Tuning a minibinder against a salmonid pyrin domain protein

The target, from a pyrin domain-containing protein of Salmoninae: MVISSAQLLNIMEDLDSDGLKRFQWFLTQGVLNDYPPIPKSLLENRDRMDTVDKMVQSYRLDGAVTITLKILEKMNQNSLAGKLKKYI

The starting design, an 86-residue minibinder: SLKLRAEYQRHLTKVVRLKILKLKFQAAIIIWQPIYDQAVKDGDKDAAEAARLELEALHNLVPKYFERVEETKVKAQETKDAIAAQ

A model of the two together, with the target as the first chain:
């Protein structure tokens, strides 16, 4: 079952400001080959709501969930990654 | 200055966006609550759990976005006051 945009946003809302900046940085670098990087200009000064919207626009909801899980693991946000896994 | 006026407009735009999103979350609770209630009544544990998780996320988001609306209104007012002080 694919989680909703609200569930994904709820996960993203648990990131603090520094965590959001690091998350966005990973999105600009391209963490997975199948998910092309999002241009930095589209994420600069954007909040969690905008970031979720951009991920869904770029990757569809299922891709946004996949790349979010990968990024959270790379950030050592293992508790939050675990929370996201419960929705899947 | 032009910088302060642009900042003020960004805050006003953000207040509108946040209010719309808060209302969407509240409307989604209205939709999902009877779905959850019916799934429980039917003994459909998978449907009930899916609805419960959606409602959990929405109930977390509503107060966060209410707070964010109020915080952004304060920033807008501070910027407006700074413009008036020039």
């Amino acid at each position: 079952m694919v989680i909703s945009s609200a569930q994904l946003l709820n996960i993203m809302e648990d990131l603090d400001s520094d965590g959001l900046k690091r998350f966005q940085w990973f999105l600009t670098q391209g963490v997975l080959n199948d998910y092309p990087p999002i241009p930095k200009s589209l994420l600069e000064n954007r909040d969690r709501m905008d970031t979720v919207d951009k991920m869904v626009q770029s990757y569809r909801l299922d891709g946004a969930v996949t790349i979010t899980l990968k990024i959270l693991e790379k950030m050592n946000q293992n508790s939050l990654a675990g929370k996201l896994k419960k929705y899947i | 200055s032009l910088k302060l006026r642009a900042e003020y407009q960004r805050h006003l735009t953000k207040v509108v966006r946040l209010k719309i999103l808060k209302l969407k979350f509240q409307a989604a609770i209205i939709i999902w609550q009877p779905i959850y209630d019916q799934a429980v009544k039917d003994g459909d544990k998978d449907a009930a759990e899916a609805a419960r998780l959606e409602l959990e996320a929405l109930h977390n988001l509503v107060p966060k976005y209410f707070e964010r609306v109020e915080e952004t209104k304060v920033k807008a007012q501070e910027t407006k006051d700074a413009i008036a002080a020039q």

The site is mostly helical. The binder's second helix lies along target residues A6, Q7, L9, N10 and E13 and also reaches M1, S4 and Y87, while its first helix meets the target around M49 and D50. Every structure and outcome here comes from prediction, and none from experiment. Each mutant is built on, and compared with, the current lead, meaning the best design so far.

1. L18Y ranks better than the starting design. The leucine, on the binder's first helix, only grazes target M49, whereas tyrosine forms a hydrogen bond with D47 in a target loop. The longer side chain and its hydroxyl probably help by reaching a polar partner that leucine cannot use. This mutant becomes the current lead.

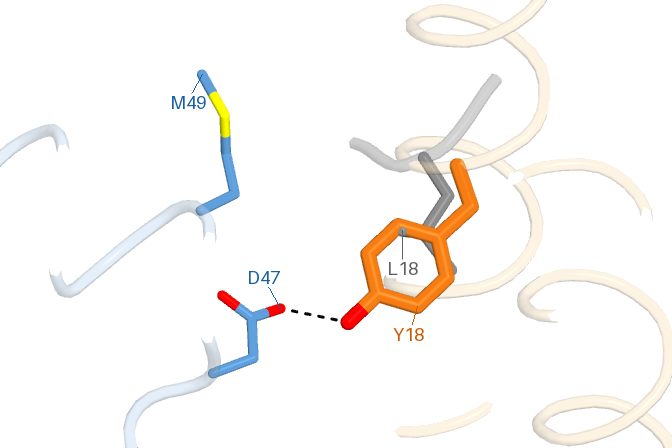
L18Y beside target D47 and M49, with the old side chain in gray, the new one in orange and target residues in blue. In every panel, a dashed line is a polar contact in that particular model; the discussion ignores those that don't recur across predictions.

2. L61I underperforms in silico, so leucine stays. Both side chains rest against target A6, L9 and N10, and the contacts alone do not explain the difference. Isoleucine branches closer to the backbone, which may suit this helical position less well.

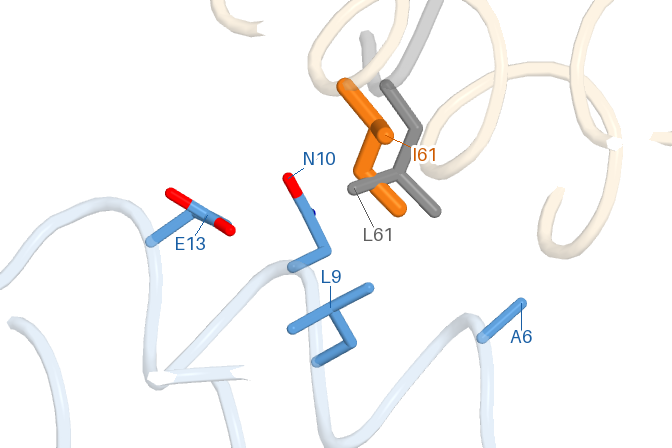
L61I with target A6, L9, N10 and E13.

3. K14N+K22I+A57V is predicted to bind more tightly, and all three changes carry forward. V57 keeps alanine's contacts with target Q7 and N10 and adds A6 and Y87, while binder N60 regains a hydrogen bond to target N10. Position 14 shifts from brushing target N45 to brushing D47, and position 22 has no lasting contact either way. Fuller packing by valine is the likeliest cause, though it is not tested alone.

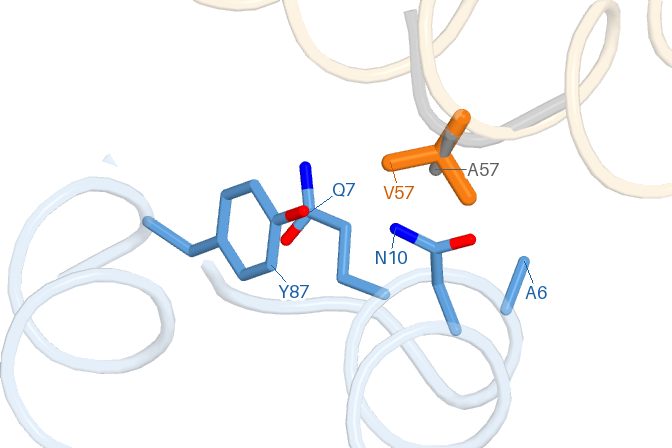
A57V among target A6, Q7, N10 and Y87.

4. L58M+Y65H ranks far worse than the current lead. Position 58 merely skims target A6 with either side chain. Histidine preserves tyrosine's packing and hydrogen bond with target E13 but gives up L9, and binder E54 loses its hydrogen bond to target S4. Uncovering the hydrophobic L9 is a plausible cost, although the two changes cannot be separated here.

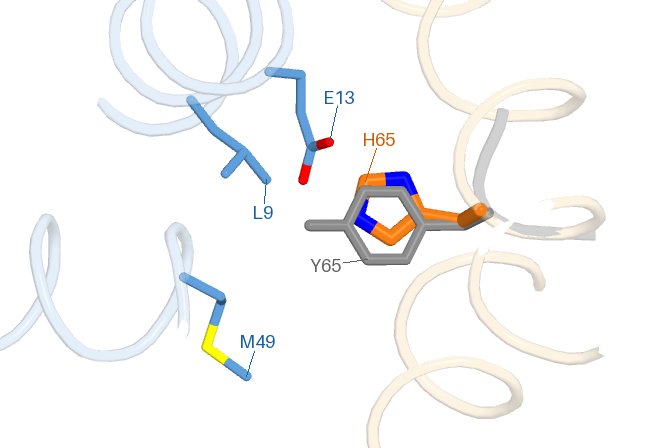
Y65H near target L9, E13 and M49.

5. K24Q+F25W+K64R is predicted to destabilize the complex. Tryptophan settles against target L9, which F25 only grazes in the current lead, and R64 turns packing on target E13 into a salt bridge. Position 24 stays out of contact. Elsewhere, binder Y18 stops packing against target D47, so the bulkier residues may make their local gains at the expense of the wider fit.

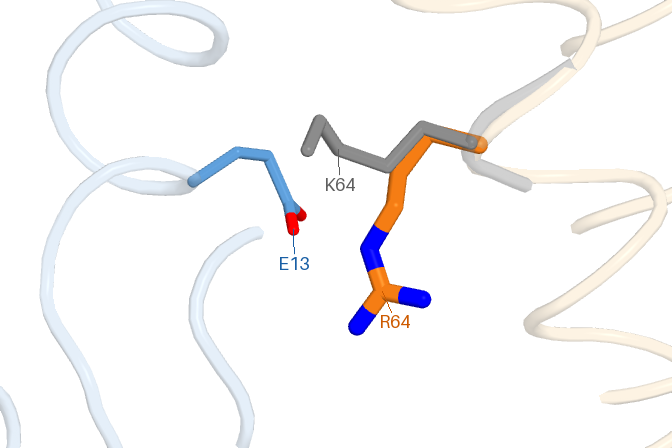
K64R next to target E13.

6. R10N leaves the ranking about where it was. The binder's arginine has only a glancing contact with target N45, and asparagine has no steady partner. That contact seems to contribute little, and the current lead stands.

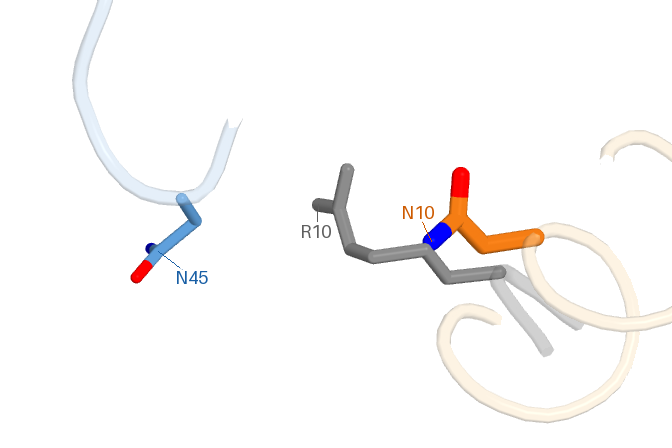
The binder's R10N change and target N45.

7. R10L+E49M performs about the same in silico and is not kept. Leucine gives up the faint contact with target N45, and binder position 49 holds no contact as either glutamate or methionine. Hydrophobic side chains presumably add little when they have nothing to lie against.

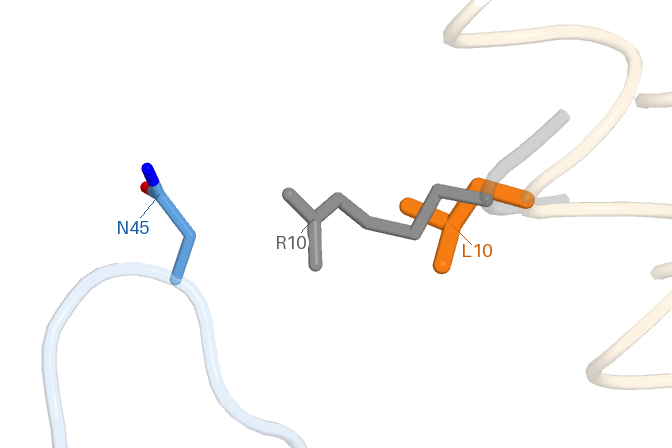
R10L shown with target N45.

8. Y65V is predicted to bind much more weakly. Tyrosine lies across target L9 and E13 and hydrogen bonds to E13, whereas valine engages neither. Binder K64 also leaves E13 for a salt bridge with target D14. As a single change, this shows how much the prediction depends on Y65, probably because it combines reach, a broad ring and a polar tip.

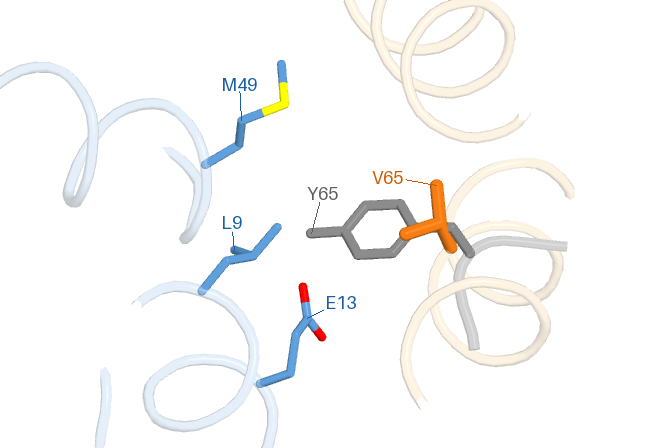
Y65V with target L9, E13 and M49.

9. L53R+Y65H is far inferior by the score. Arginine trades leucine's packing on target Y87 for a hydrogen bond to the backbone of target K86, while histidine again holds E13 and loses L9. Binder A50 also parts from target M1, and binder V57 from Y87. The new hydrogen bond apparently cannot repay the nonpolar contact lost at both ends of the site.

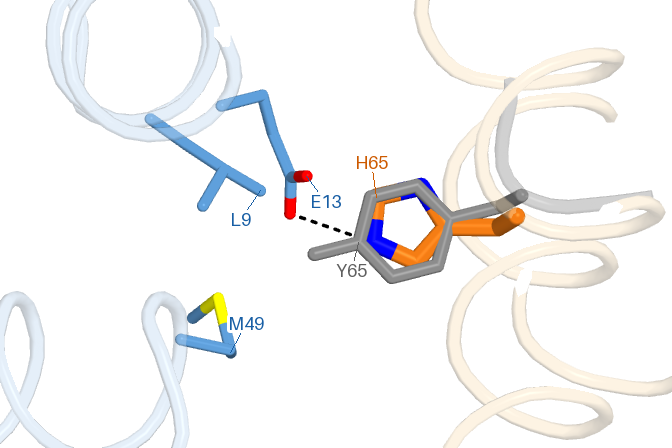
Y65H alongside target L9, E13 and M49.

10. L21W+E54M+R68E ranks worse. Tryptophan keeps target M49 and adds S5, but M54 replaces hydrogen bonds to target S4 and Q7 with simple packing on Q7. Reversing the charge at position 68 removes its salt bridge to target E13, along with a close approach to the like-charged target R48. Binder K64 picks up a bridge to E13, and binder R17 and F25 gain packing on target D50 and A6, respectively. The lost polar contacts may outweigh these gains, but no change is isolated.

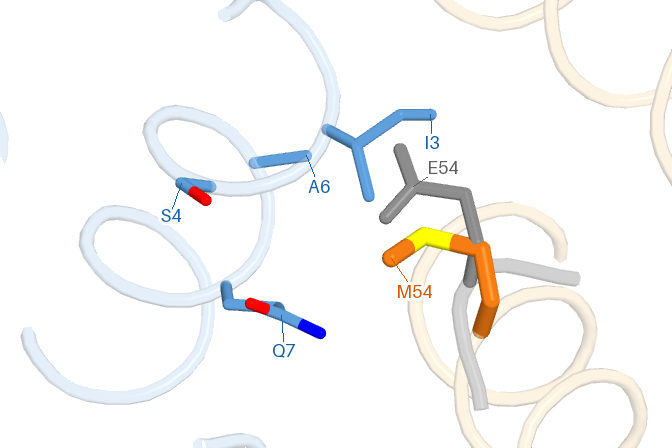
E54M near target I3, S4, A6 and Q7.

11. F25K+L53K+Y65E underperforms in silico, and the binder shifts on the target. K25 hydrogen bonds to target N10, but K53 loses target Y87, and E65 puts a negative charge beside target E13, where repulsion is likely. In the new position, binder R10 meets target R46 and bridges to D50. Meanwhile binder R17 loses its salt bridges to target D47 and D50, and Y18 its hydrogen bond to D47.

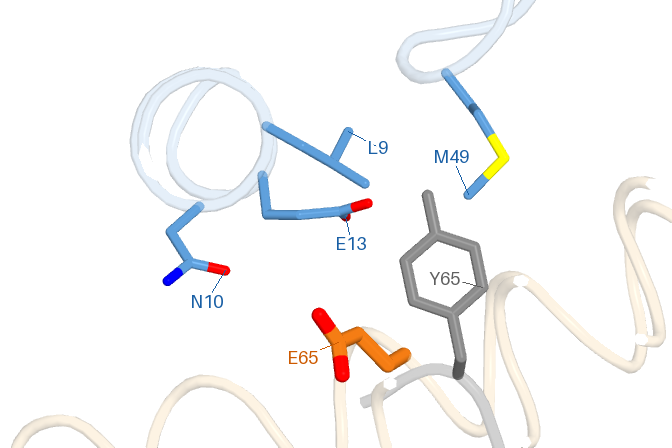
Y65E with target L9, N10, E13 and M49.

12. F25V+E49K ranks far worse, and the binder can no longer be placed reliably on the target. In the current lead, F25 only brushes target L9 and binder E49 has no steady partner, so the contacts do not account for the drop. An effect on the binder's own fold is possible, from either change or both.

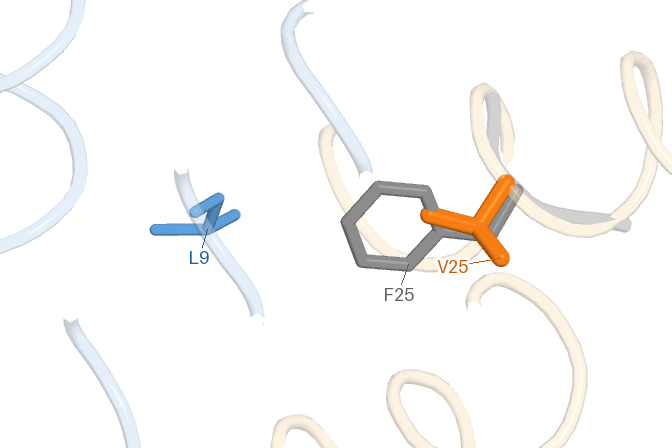
F25V and target L9, with the mutant laid onto the earlier design's pose.

13. Y65K is predicted to destabilize the complex severely. Lysine forms a salt bridge with target E13, and binder R68 gains a hydrogen bond to that residue's backbone, but the ring's packing on L9 and E13 is gone. Matching the target's charge appears to be a poor substitute for covering this surface.

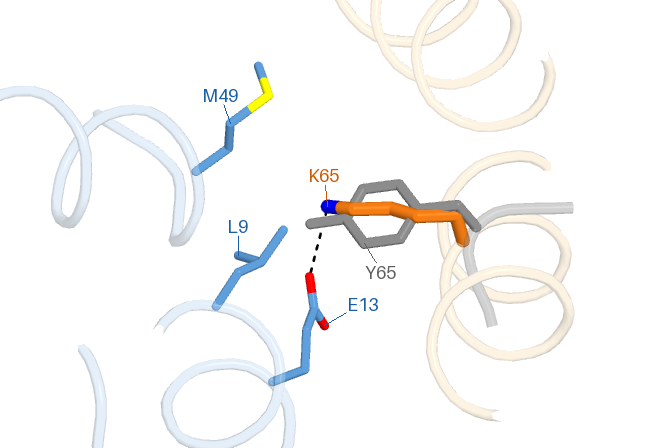
Y65K beside target L9, E13 and M49.

14. R10E ranks roughly level with the current lead and is not adopted. Glutamate skims target N45 much as arginine does. With even a charge reversal tolerated, binder position 10 looks peripheral to the interface.

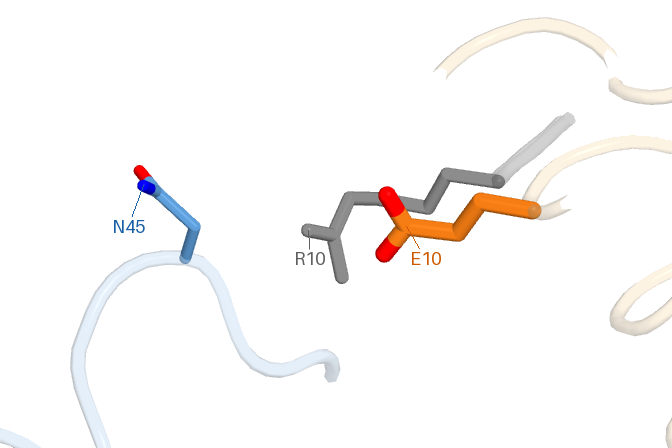
R10E next to target N45.

15. F25M+L53M outperforms the current lead in silico and takes its place. M53 retains the packing on target Y87 and extends to target M1, while M25 drops phenylalanine's slight contact with target L9. A long, flexible, nonpolar side chain plausibly suits the space by M1 and Y87, though either change could contribute to the gain.

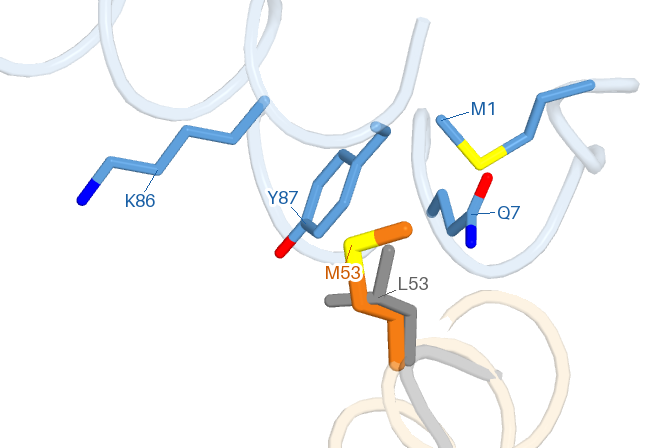
L53M among target M1, Q7, K86 and Y87.

16. L21Y+Y65H+R68H is predicted to bind more weakly. Y21 adds target L9 to its contact with M49, and H68 exchanges a salt bridge for packing and a hydrogen bond with target E13. H65 still rests on E13 but loses both the hydrogen bond and L9, and binder A50 loses target M1. The drop is smaller than in the other Y65H mutants, perhaps because Y21 partly covers L9.

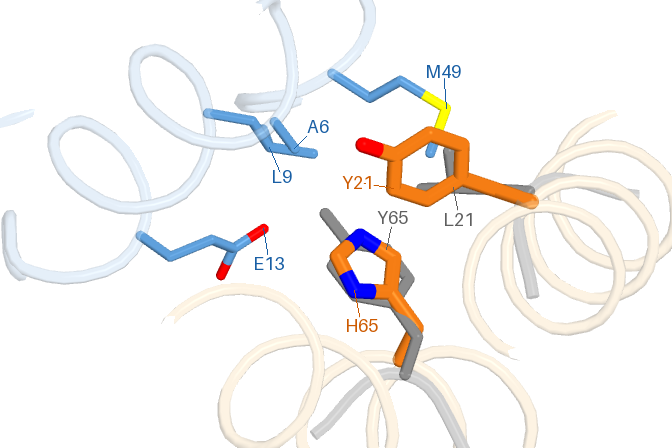
Y65H and L21Y with target A6, L9, E13 and M49.

17. N14M+M53H+V57Q is inferior by the score, and by a wide margin. M14 gains packing on target M49, but H53 loses target M1 and only grazes K86, Y87 and I88. Q57 keeps Y87 and reaches target I3 while abandoning A6, Q7 and N10, and binder E54 loses its hydrogen bond to Q7. The more polar residues at 53 and 57 probably disrupt a closely packed patch.

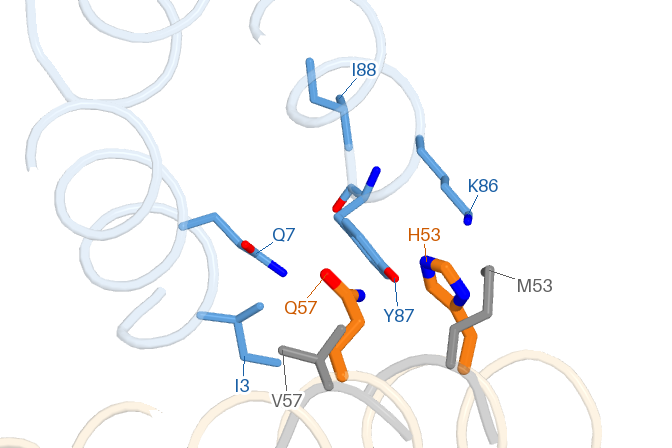
V57Q and M53H near target I3, Q7, K86, Y87 and I88, with the old binder laid onto the new pose.

18. R68Y makes no clear difference to the ranking, so arginine stays. Arginine forms a salt bridge with target E13 but sits near the positive target R48. Tyrosine instead packs against E13 and hydrogen bonds to it. Losing an attraction, shedding a repulsion and gaining these contacts may roughly balance.

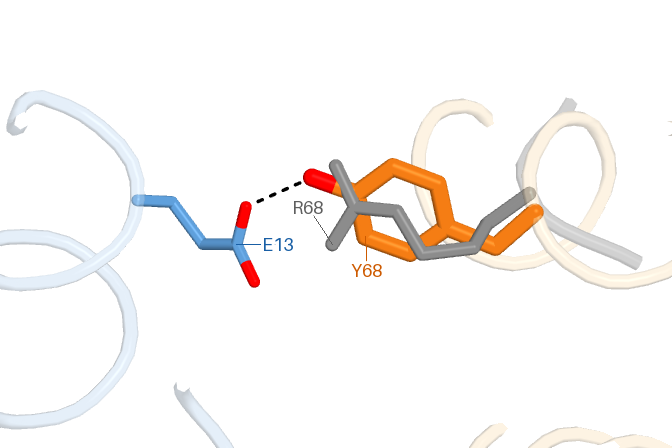
R68Y beside target E13.

The best design overall is mutant 15, which carries K14N+L18Y+K22I+F25M+L53M+A57V. It ranks far better than the start, and its interface is predicted with confidence.

Its sequence: SLKLRAEYQRHLTNVVRYKILILKMQAAIIIWQPIYDQAVKDGDKDAAEAARMELEVLHNLVPKYFERVEETKVKAQETKDAIAAQ

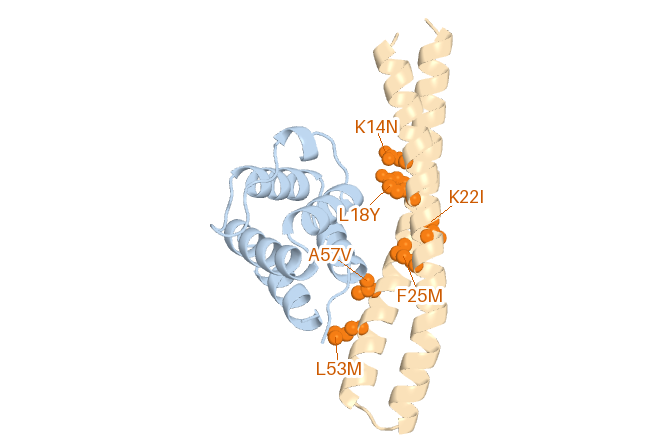
The whole final complex, with the target in pale blue, the binder in pale orange and side chains that differ from the start as orange spheres.

For this target, the predictions favor a run of nonpolar side chains along the binder's second helix, edged by polar contacts. The clearest preference is tyrosine at 65, which covers target L9 while hydrogen bonding to E13. Leucine is preferred to isoleucine at 61, against target A6, L9 and N10. The best design also has a compact valine at 57 and a methionine at 53 that spans target M1 and Y87, though each arrives with other changes.

Around this core, binder E54 hydrogen bonds to target S4 and Q7, and binder N60 to target N10, while position 68 can engage E13 with either arginine or tyrosine. On the first helix, the predictions favor tyrosine at 18 to reach target D47, alongside R17 bridging to target D47 and D50 and L21 resting on target M49. Binder position 10 tolerates every residue tried.

The predictions argue against replacing Y65, even with a residue that forms a salt bridge. Mutants with charged or polar residues at 53 or 57 also rank lower, as does F25V+E49K, although that evidence comes from combined changes. Across the series, a new polar contact does not appear to make up for packing lost on target L9 or Y87.